Student: Which surface of the target does this binder cover? The target is Rof, a bacterial transcriptional antiterminator, and the binder is a nanobody.

Target sequence: MVKEADGYQPIDCALHDELLARATLRRPVELSYLDEANEERTVRGRIVDVFARDRAEYLRLEGGLEVRLDKLTRLDGEKVR

Starting nanobody: QVQLVESGGGLVQAGDSLRLSCAASGRTESDHILGWFRQALGKEREFVAVILMGSGSTYYTDSVKGRFTISRDNAKNTVYLQMNSLKPEDTAVYYCARPEGYSSPNLLEAESYDYWGQGTQVTVSS

Computed backbone of the complex, before any changes:
């Protein structure tokens, strides 16, 4: 059974560009995001992929963590929501 | 269908300037990304510059930093490559390119680009 990502809210193009720039430059980033319990988490790492799956968009960090882009709250200390 | 058409190439002397244009039409998931690549005779196609038009960010290969500027004219759906202080080693066919989507996030690599123009020749004599 495949669950579609109902309720995904596309992020704006400027944020997409900033994520792609960091992935392309292979610079470590500091990300904050809302987890499944709606609690803010902060992680550091390099973005290794930015992709779409099930009509939602994600990034993947080194080490395998995937974050749905509409759950991001901060990128390198700046709010993105 | 996505179409990319380069123009503005020519024969110039070392130290001269040229401005290349890329007229883009059609839609992709990544309509706001456009890269410039070049291919010298007998060599592989190499990255020159990219613009991320959503943020305005630009990136350049080291050999052109400070000499080349990528920019856009949103009213005309055109991206430019201003090439100043041209050197004989800049001689190449210049291509603009656009990715279909985001699934290959290394925008400095030609493999990340799905649509290519026909190219425009730039020749810099010493």
């Amino acid at each position: 059974m495949v669950k579609e990502a109902d309720g995904y809210q596309p992020i704006d193009c400027a944020l997409h560009d900033e994520l792609l720039a960091r992935a392309t430059l292979r610079r470590p980033v500091e990300l904050s995001y809302l987890d499944e319990a709606n609690e803010e988490r902060t992680v550091r790492g390099r973005i290794v992929d930015v992709f779409a799956r099930d009509r939602a968009e994600y990034l993947r960090l080194e080490g395998g963590l995937e974050v749905r882009l509409d759950k991001l709250t901060r990128l390198d200390g700046e709010k993105v929501r | 269908q996505v179409q990319l058409v380069e123009s503005g190439g020519g024969l110039v002397q070392a130290g001269d300037s040229l401005r290349l244009s890329c007229a883009a039409s059609g839609r992709t998931e990544s309509d706001h990304i456009l890269g410039w690549f070049r291919q010298a005779l007998g060599k592989e196609r190499e990255f020159v510059a990219v613009i991320l038009m959503g943020s305005g960010s630009t990136y350049y290969t080291d050999s052109v930093k400070g000499r080349f500027t990528i920019s856009r004219d949103n009213a005309k759906n055109t991206v430019y490559l201003q090439m100043n202080s041209l050197k004989p080693e800049d001689t190449a066919v210049y291509y603009c390119a656009r990715p279909e989507g985001y699934s290959s996030p290394n925008l400095l690599e030609a493999e990340s680009y799905d649509y290519w123009g026909q190219g425009t020749q730039v020749t810099v004599s010493s």

Tutor: Mainly one helical face, running from target Cys13 through His16, Asp17, Leu20 and Ala21 to Thr24 and Leu25. Binder His32 in CDR1 meets its near end, CDR2 lies over Asp17, Ala21 and Leu25, and CDR3 reaches His16, Leu20 and Thr24. Numbering is sequential along each chain and follows no antibody scheme. All the structures and outcomes here are computed predictions, and none is a measurement.

Student: The first variant is L107S in CDR3, where binder Leu107 makes a backbone hydrogen bond to target Thr24. What happens?

Tutor: Predicted binding is weaker, and the variant has no reliable placement on the target. Serine keeps the same backbone atoms, so the loss of nonpolar bulk probably matters.

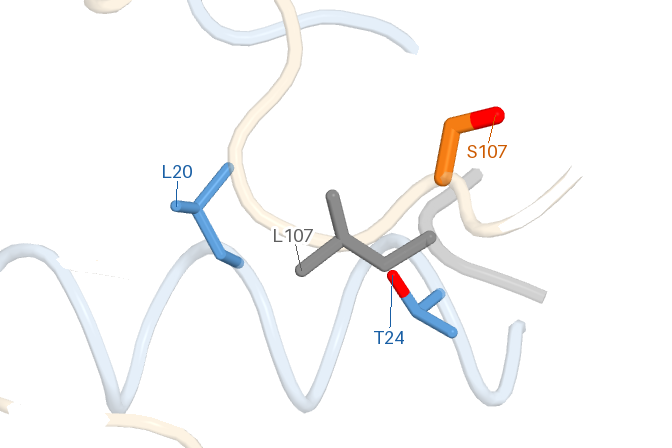
L107S, laid onto the earlier design's pose near Leu20 and Thr24, with the old side chain gray, the new one orange and target residues blue. Throughout, dashed lines are the polar contacts of just the one model drawn; the text goes by what most predictions agree on, which may be fewer bonds.

Student: What about S55Q in CDR2? Binder Ser55 rests against target Asp17 and hydrogen-bonds to it through the backbone.

Tutor: The modelled interaction gets weaker, with no dependable pose. Glutamine is also polar, but may be too long for a position so close to the helix.

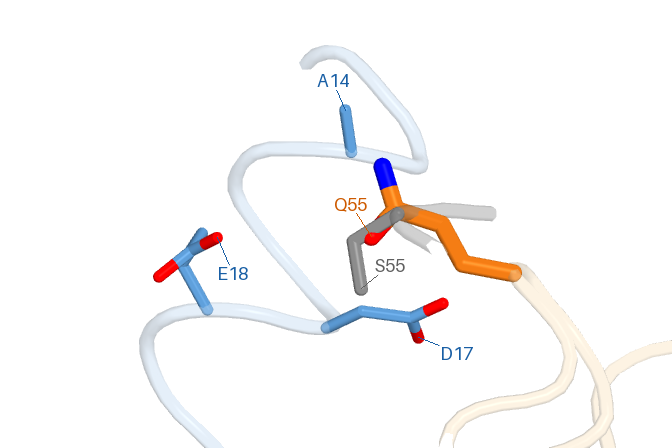
S55Q beside target Ala14, Asp17 and Glu18.

Student: S55R puts a positive charge on that same serine's position, next to the acidic Asp17.

Tutor: It is expected to reduce affinity, and the docking is again uncertain. An opposite charge helps only if the side chain fits, and arginine may not.

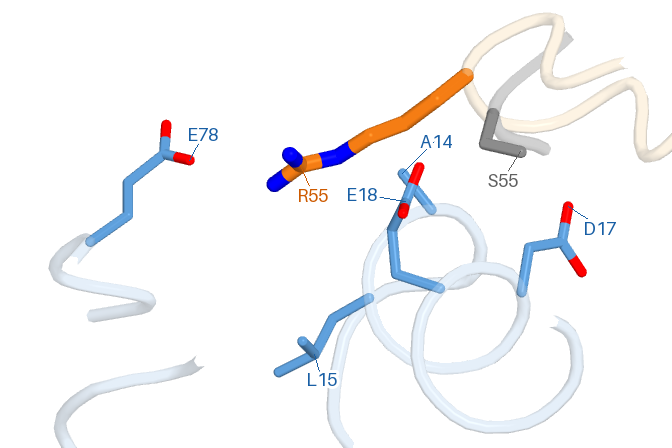
S55R with target Ala14, Leu15, Asp17, Glu18 and Glu78.

Student: How does L107F fare? It replaces the leucine whose backbone bonds to target Thr24.

Tutor: Predicted binding is stronger, and this variant becomes the incumbent, the design that later substitutions build on and are compared with. Phe107 lies against target Leu20, Ala21 and Thr24. Alanine's small side chain leaves a shallow nonpolar patch on the helix, which a flat ring probably covers well.

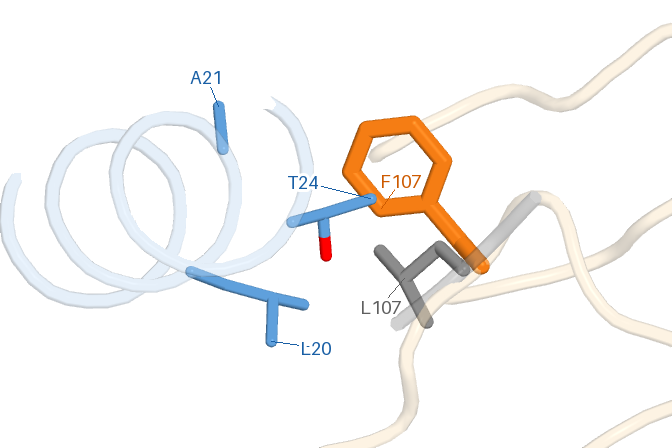
L107F beside target Leu20, Ala21 and Thr24.

Student: Next is S55H. In the incumbent, binder Ser55 touches target Asp17 and bonds to it through both backbone and side chain.

Tutor: This one is inferior by the score, and its position on the target is unresolved. Histidine can form hydrogen bonds, but its ring likely cannot occupy the place of a small hydroxyl.

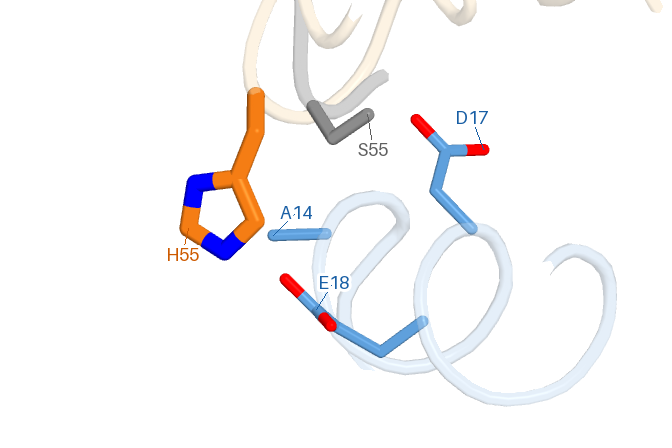
S55H near target Ala14, Asp17 and Glu18.

Student: And Y102R in CDR3? Binder Tyr102 starts out against target His16 and Leu20, but in the incumbent it only grazes Val50 and Glu57.

Tutor: The substitution is expected to enhance affinity, and it is carried forward with Phe107. Arg102 leans on target His16 and forms a salt bridge with Glu57 on a neighbouring strand. Its long, flexible chain seems to bring a positive charge within reach of an acid that tyrosine makes little use of.

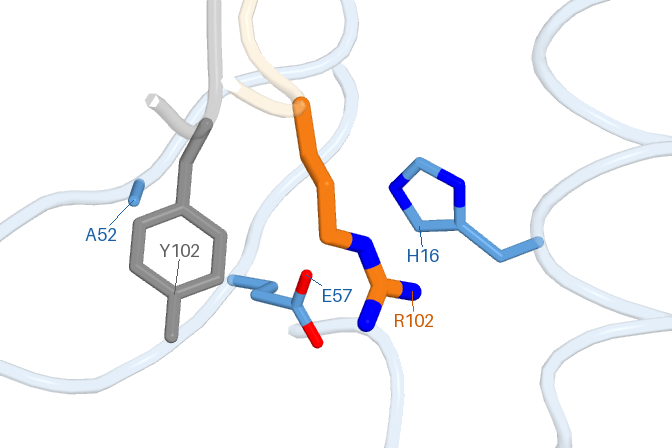
Y102R with target His16, Ala52 and Glu57.

Student: S55H comes up again, now with Arg102 present. The serine still has its packing and both bonds to target Asp17.

Tutor: The variant is expected to be a weaker binder here too, though this time it has a defined pose. His55 keeps the backbone bond, touches target Ala14 and Glu18, and hydrogen-bonds to Glu18. Those contacts apparently do not make up for serine's close fit against Asp17.

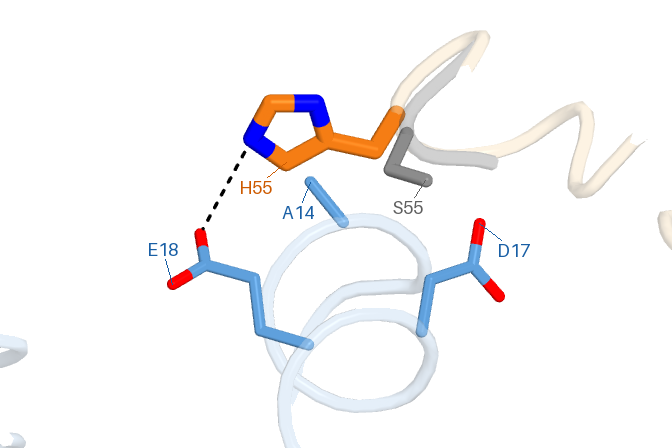
S55H in the Arg102 background, near target Ala14, Asp17 and Glu18.

Student: F107Y adds a single hydroxyl. Binder Phe107 covers target Leu20, Ala21 and Thr24, with a backbone bond to Thr24.

Tutor: Predicted binding is far weaker, and no trustworthy pose emerges. The hydroxyl may be forced against a nonpolar surface without room or a bonding partner, though there are no contacts to confirm that.

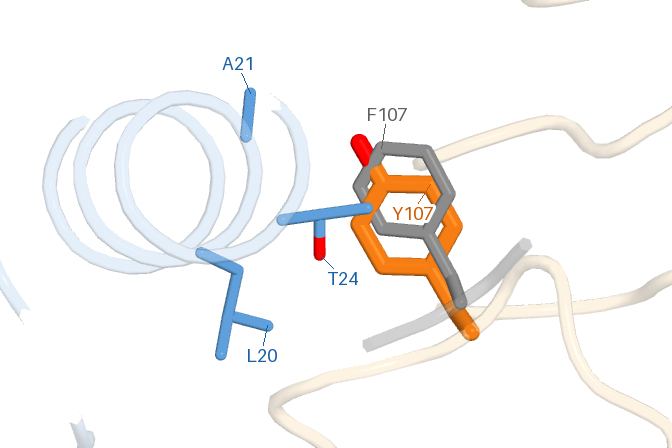
F107Y beside target Leu20, Ala21 and Thr24.

Student: What does G54R do? Binder Gly54 in CDR2 gives a backbone hydrogen bond to target Asp17.

Tutor: The modelled interaction gets much weaker, leaving the binding mode unclear. Glycine lets a loop turn tightly and approach a surface closely, and a large side chain could spoil either.

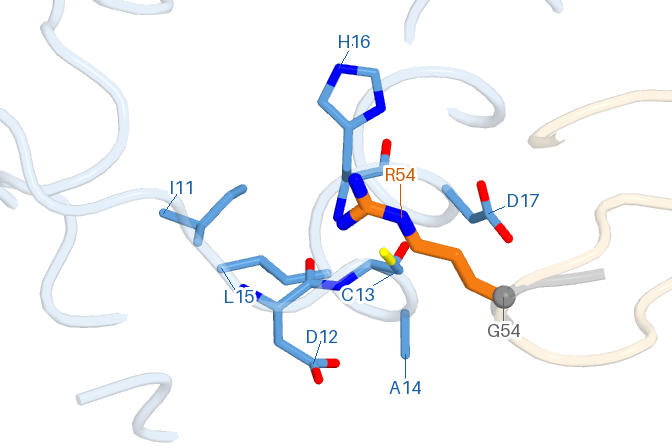
G54R, laid onto the earlier design's pose, with target residues Ile11 through Asp17.

Student: F107I keeps a nonpolar side chain in place of the ring on target Leu20, Ala21 and Thr24.

Tutor: It is far inferior by the score. Ile107 retains the backbone bond and touches Thr24, but misses Leu20 and Ala21. Binder Ser55 also loses its side-chain bond and packing with Asp17. Being nonpolar seems insufficient here, as the shorter, branched side chain cannot span the patch.

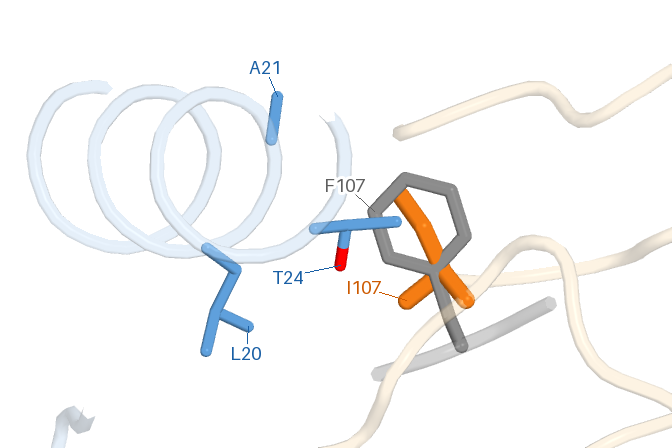
F107I beside target Leu20, Ala21 and Thr24.

Student: What about S55F, which replaces the serine bonded to target Asp17 with a nonpolar ring?

Tutor: That is expected to reduce affinity. Phe55 settles on target Ala14, Leu15 and Glu18, and the pose shifts. Binder Leu52 moves from Asp17 to Glu18, Ser57 bonds to Glu18, and Tyr59 bonds to target Arg22. Meanwhile binder Gly54 loses its bond to Asp17, and Arg102 comes off His16. The ring seems to find room only by displacing the binder from better contacts.

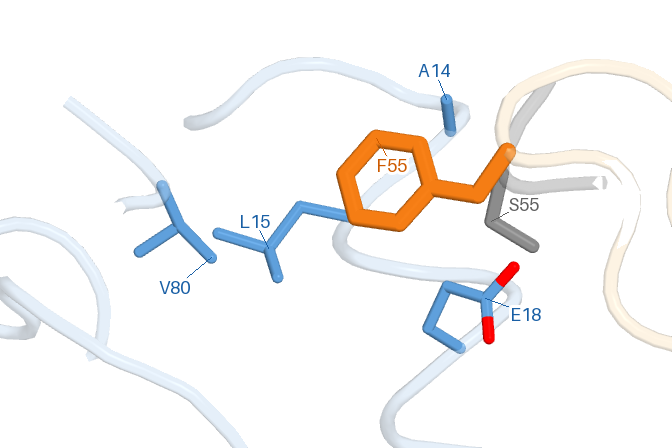
S55F, with the old binder laid onto the new pose, near target Ala14, Leu15, Glu18 and Val80.

Student: Then S104L in CDR3, where binder Ser104 just brushes target Leu20.

Tutor: Predicted binding is about the same, so the incumbent stays. Leu104 does pack against Leu20. Binder Arg102 also gains packing on Glu57, and Ser103 bonds to the backbone of target Ala52. The contacts do not explain why these additions bring no gain.

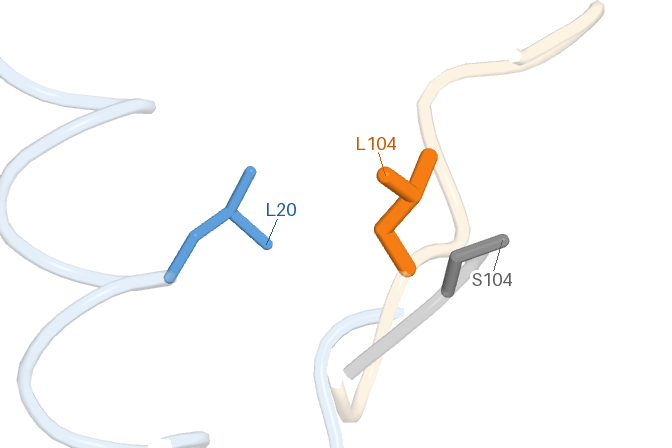
S104L beside target Leu20.

Student: G54L puts an uncharged side chain on the glycine that bonds to target Asp17.

Tutor: The variant is expected to be a much weaker binder, and cannot be placed with any certainty. Since arginine and leucine fare alike, bulk or backbone shape is a likelier cause than charge.

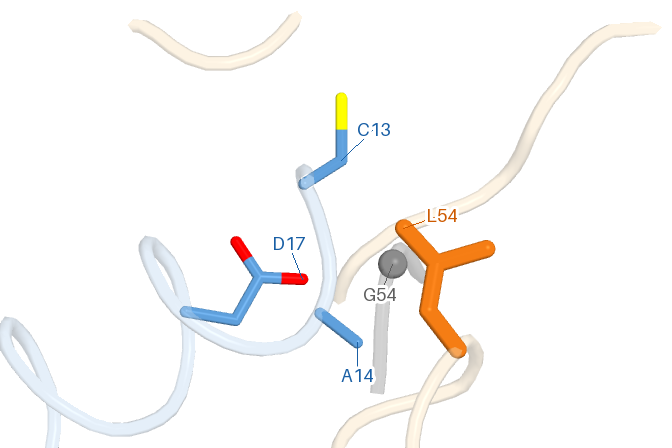
G54L near target Cys13, Ala14 and Asp17.

Student: How about Y59M? Binder Tyr59 in CDR2 rests on target Ala21 and Leu25.

Tutor: The modelled interaction gets far weaker. Met59 touches the same residues, and binder Ser57 gains a bond to target Glu18. However, Ser55 loses its side-chain bond to Asp17, and Phe107 no longer reaches Ala21. The rigid ring may brace the surrounding interface in a way that flexible methionine cannot.

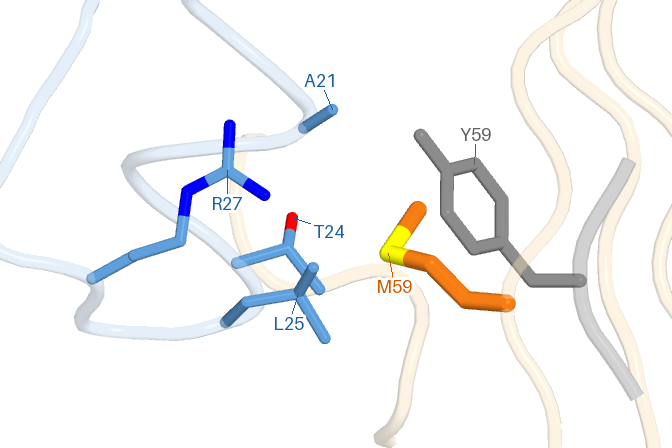
Y59M with target Ala21, Thr24, Leu25 and Arg27.

Student: S103A removes a hydroxyl from CDR3, where binder Ser103 lies against target Phe51.

Tutor: The two designs are about level by the score, and the serine is kept. Ala103 sits on Phe51 as well, which suggests that the hydroxyl adds little in this loop arrangement.

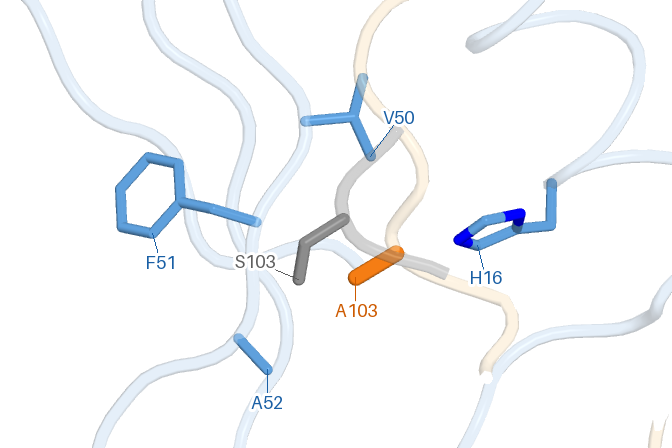
S103A with target His16, Val50, Phe51 and Ala52.

Student: And P105F? Binder Pro105 in CDR3 makes a backbone hydrogen bond to target Thr24.

Tutor: Predicted binding is far stronger, and this becomes the incumbent. Phe105 packs on target Leu20, and the loop engages the strand beside the helix. Binder Ser103 bonds to the backbone of Ala52, while Ser104 bonds to Asp49 and pairs backbone to backbone with Val50. In exchange, binder Phe107 gives up Leu20 and its backbone bond to Thr24, and Ser55 loses its side-chain bond to Asp17. Removing proline's constraint may free the loop to meet the strand while the ring covers Leu20, but this variant cannot separate the two effects.

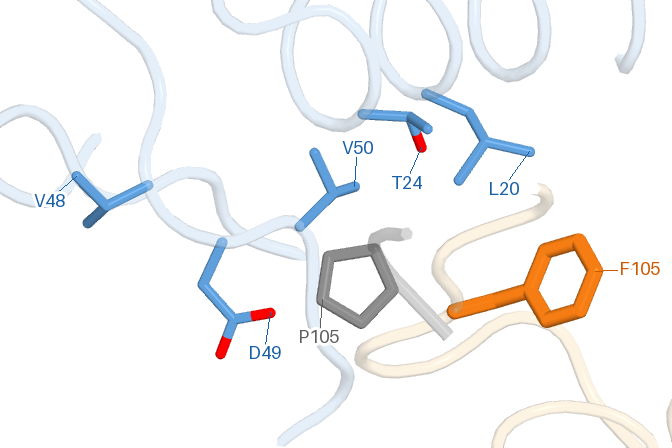
P105F with target Leu20, Thr24, Val48, Asp49 and Val50.

Student: Which design is best overall?

Tutor: The one combining L107F, Y102R and P105F. It is expected to be a far stronger binder than the starting nanobody, and its interface is predicted with confidence.

Final sequence: QVQLVESGGGLVQAGDSLRLSCAASGRTESDHILGWFRQALGKEREFVAVILMGSGSTYYTDSVKGRFTISRDNAKNTVYLQMNSLKPEDTAVYYCARPEGRSSFNFLEAESYDYWGQGTQVTVSS

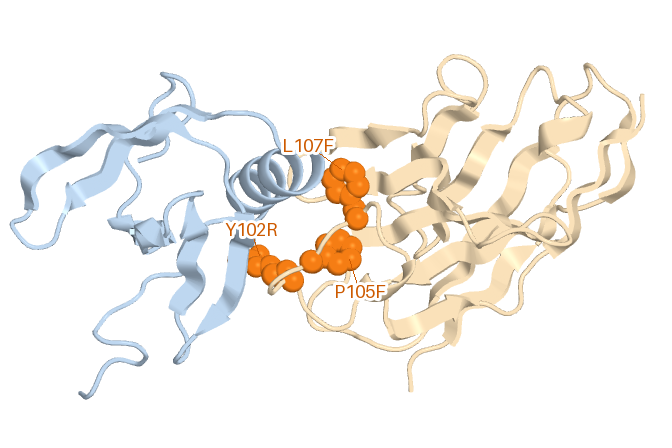
The whole final complex, with the target pale blue, the binder pale orange and the side chains that differ from the start as orange spheres.

Student: So what does this target want from a binder?

Tutor: The predictions favor aromatic rings over the nonpolar part of the helix. Binder Phe105 covers target Leu20, Phe107 covers Ala21, Thr24 and Leu25, and Tyr59 shares Ala21 and Leu25. They also favor a long positive side chain at binder position 102, bonding to target His16 and pairing with Glu57. Between these, binder Ser103 and Ser104 hydrogen-bond along the target strand from Asp49 to Ala52, although their replacements are neutral before Phe105 arrives and untested after it.

At target Asp17, the predictions favor small residues, with binder Gly54 and Ser55 bringing their backbones close enough to bond. They argue against bulk at either position, even with a complementary charge, against serine, isoleucine or tyrosine at 107, and against trading the ring at 59 for methionine.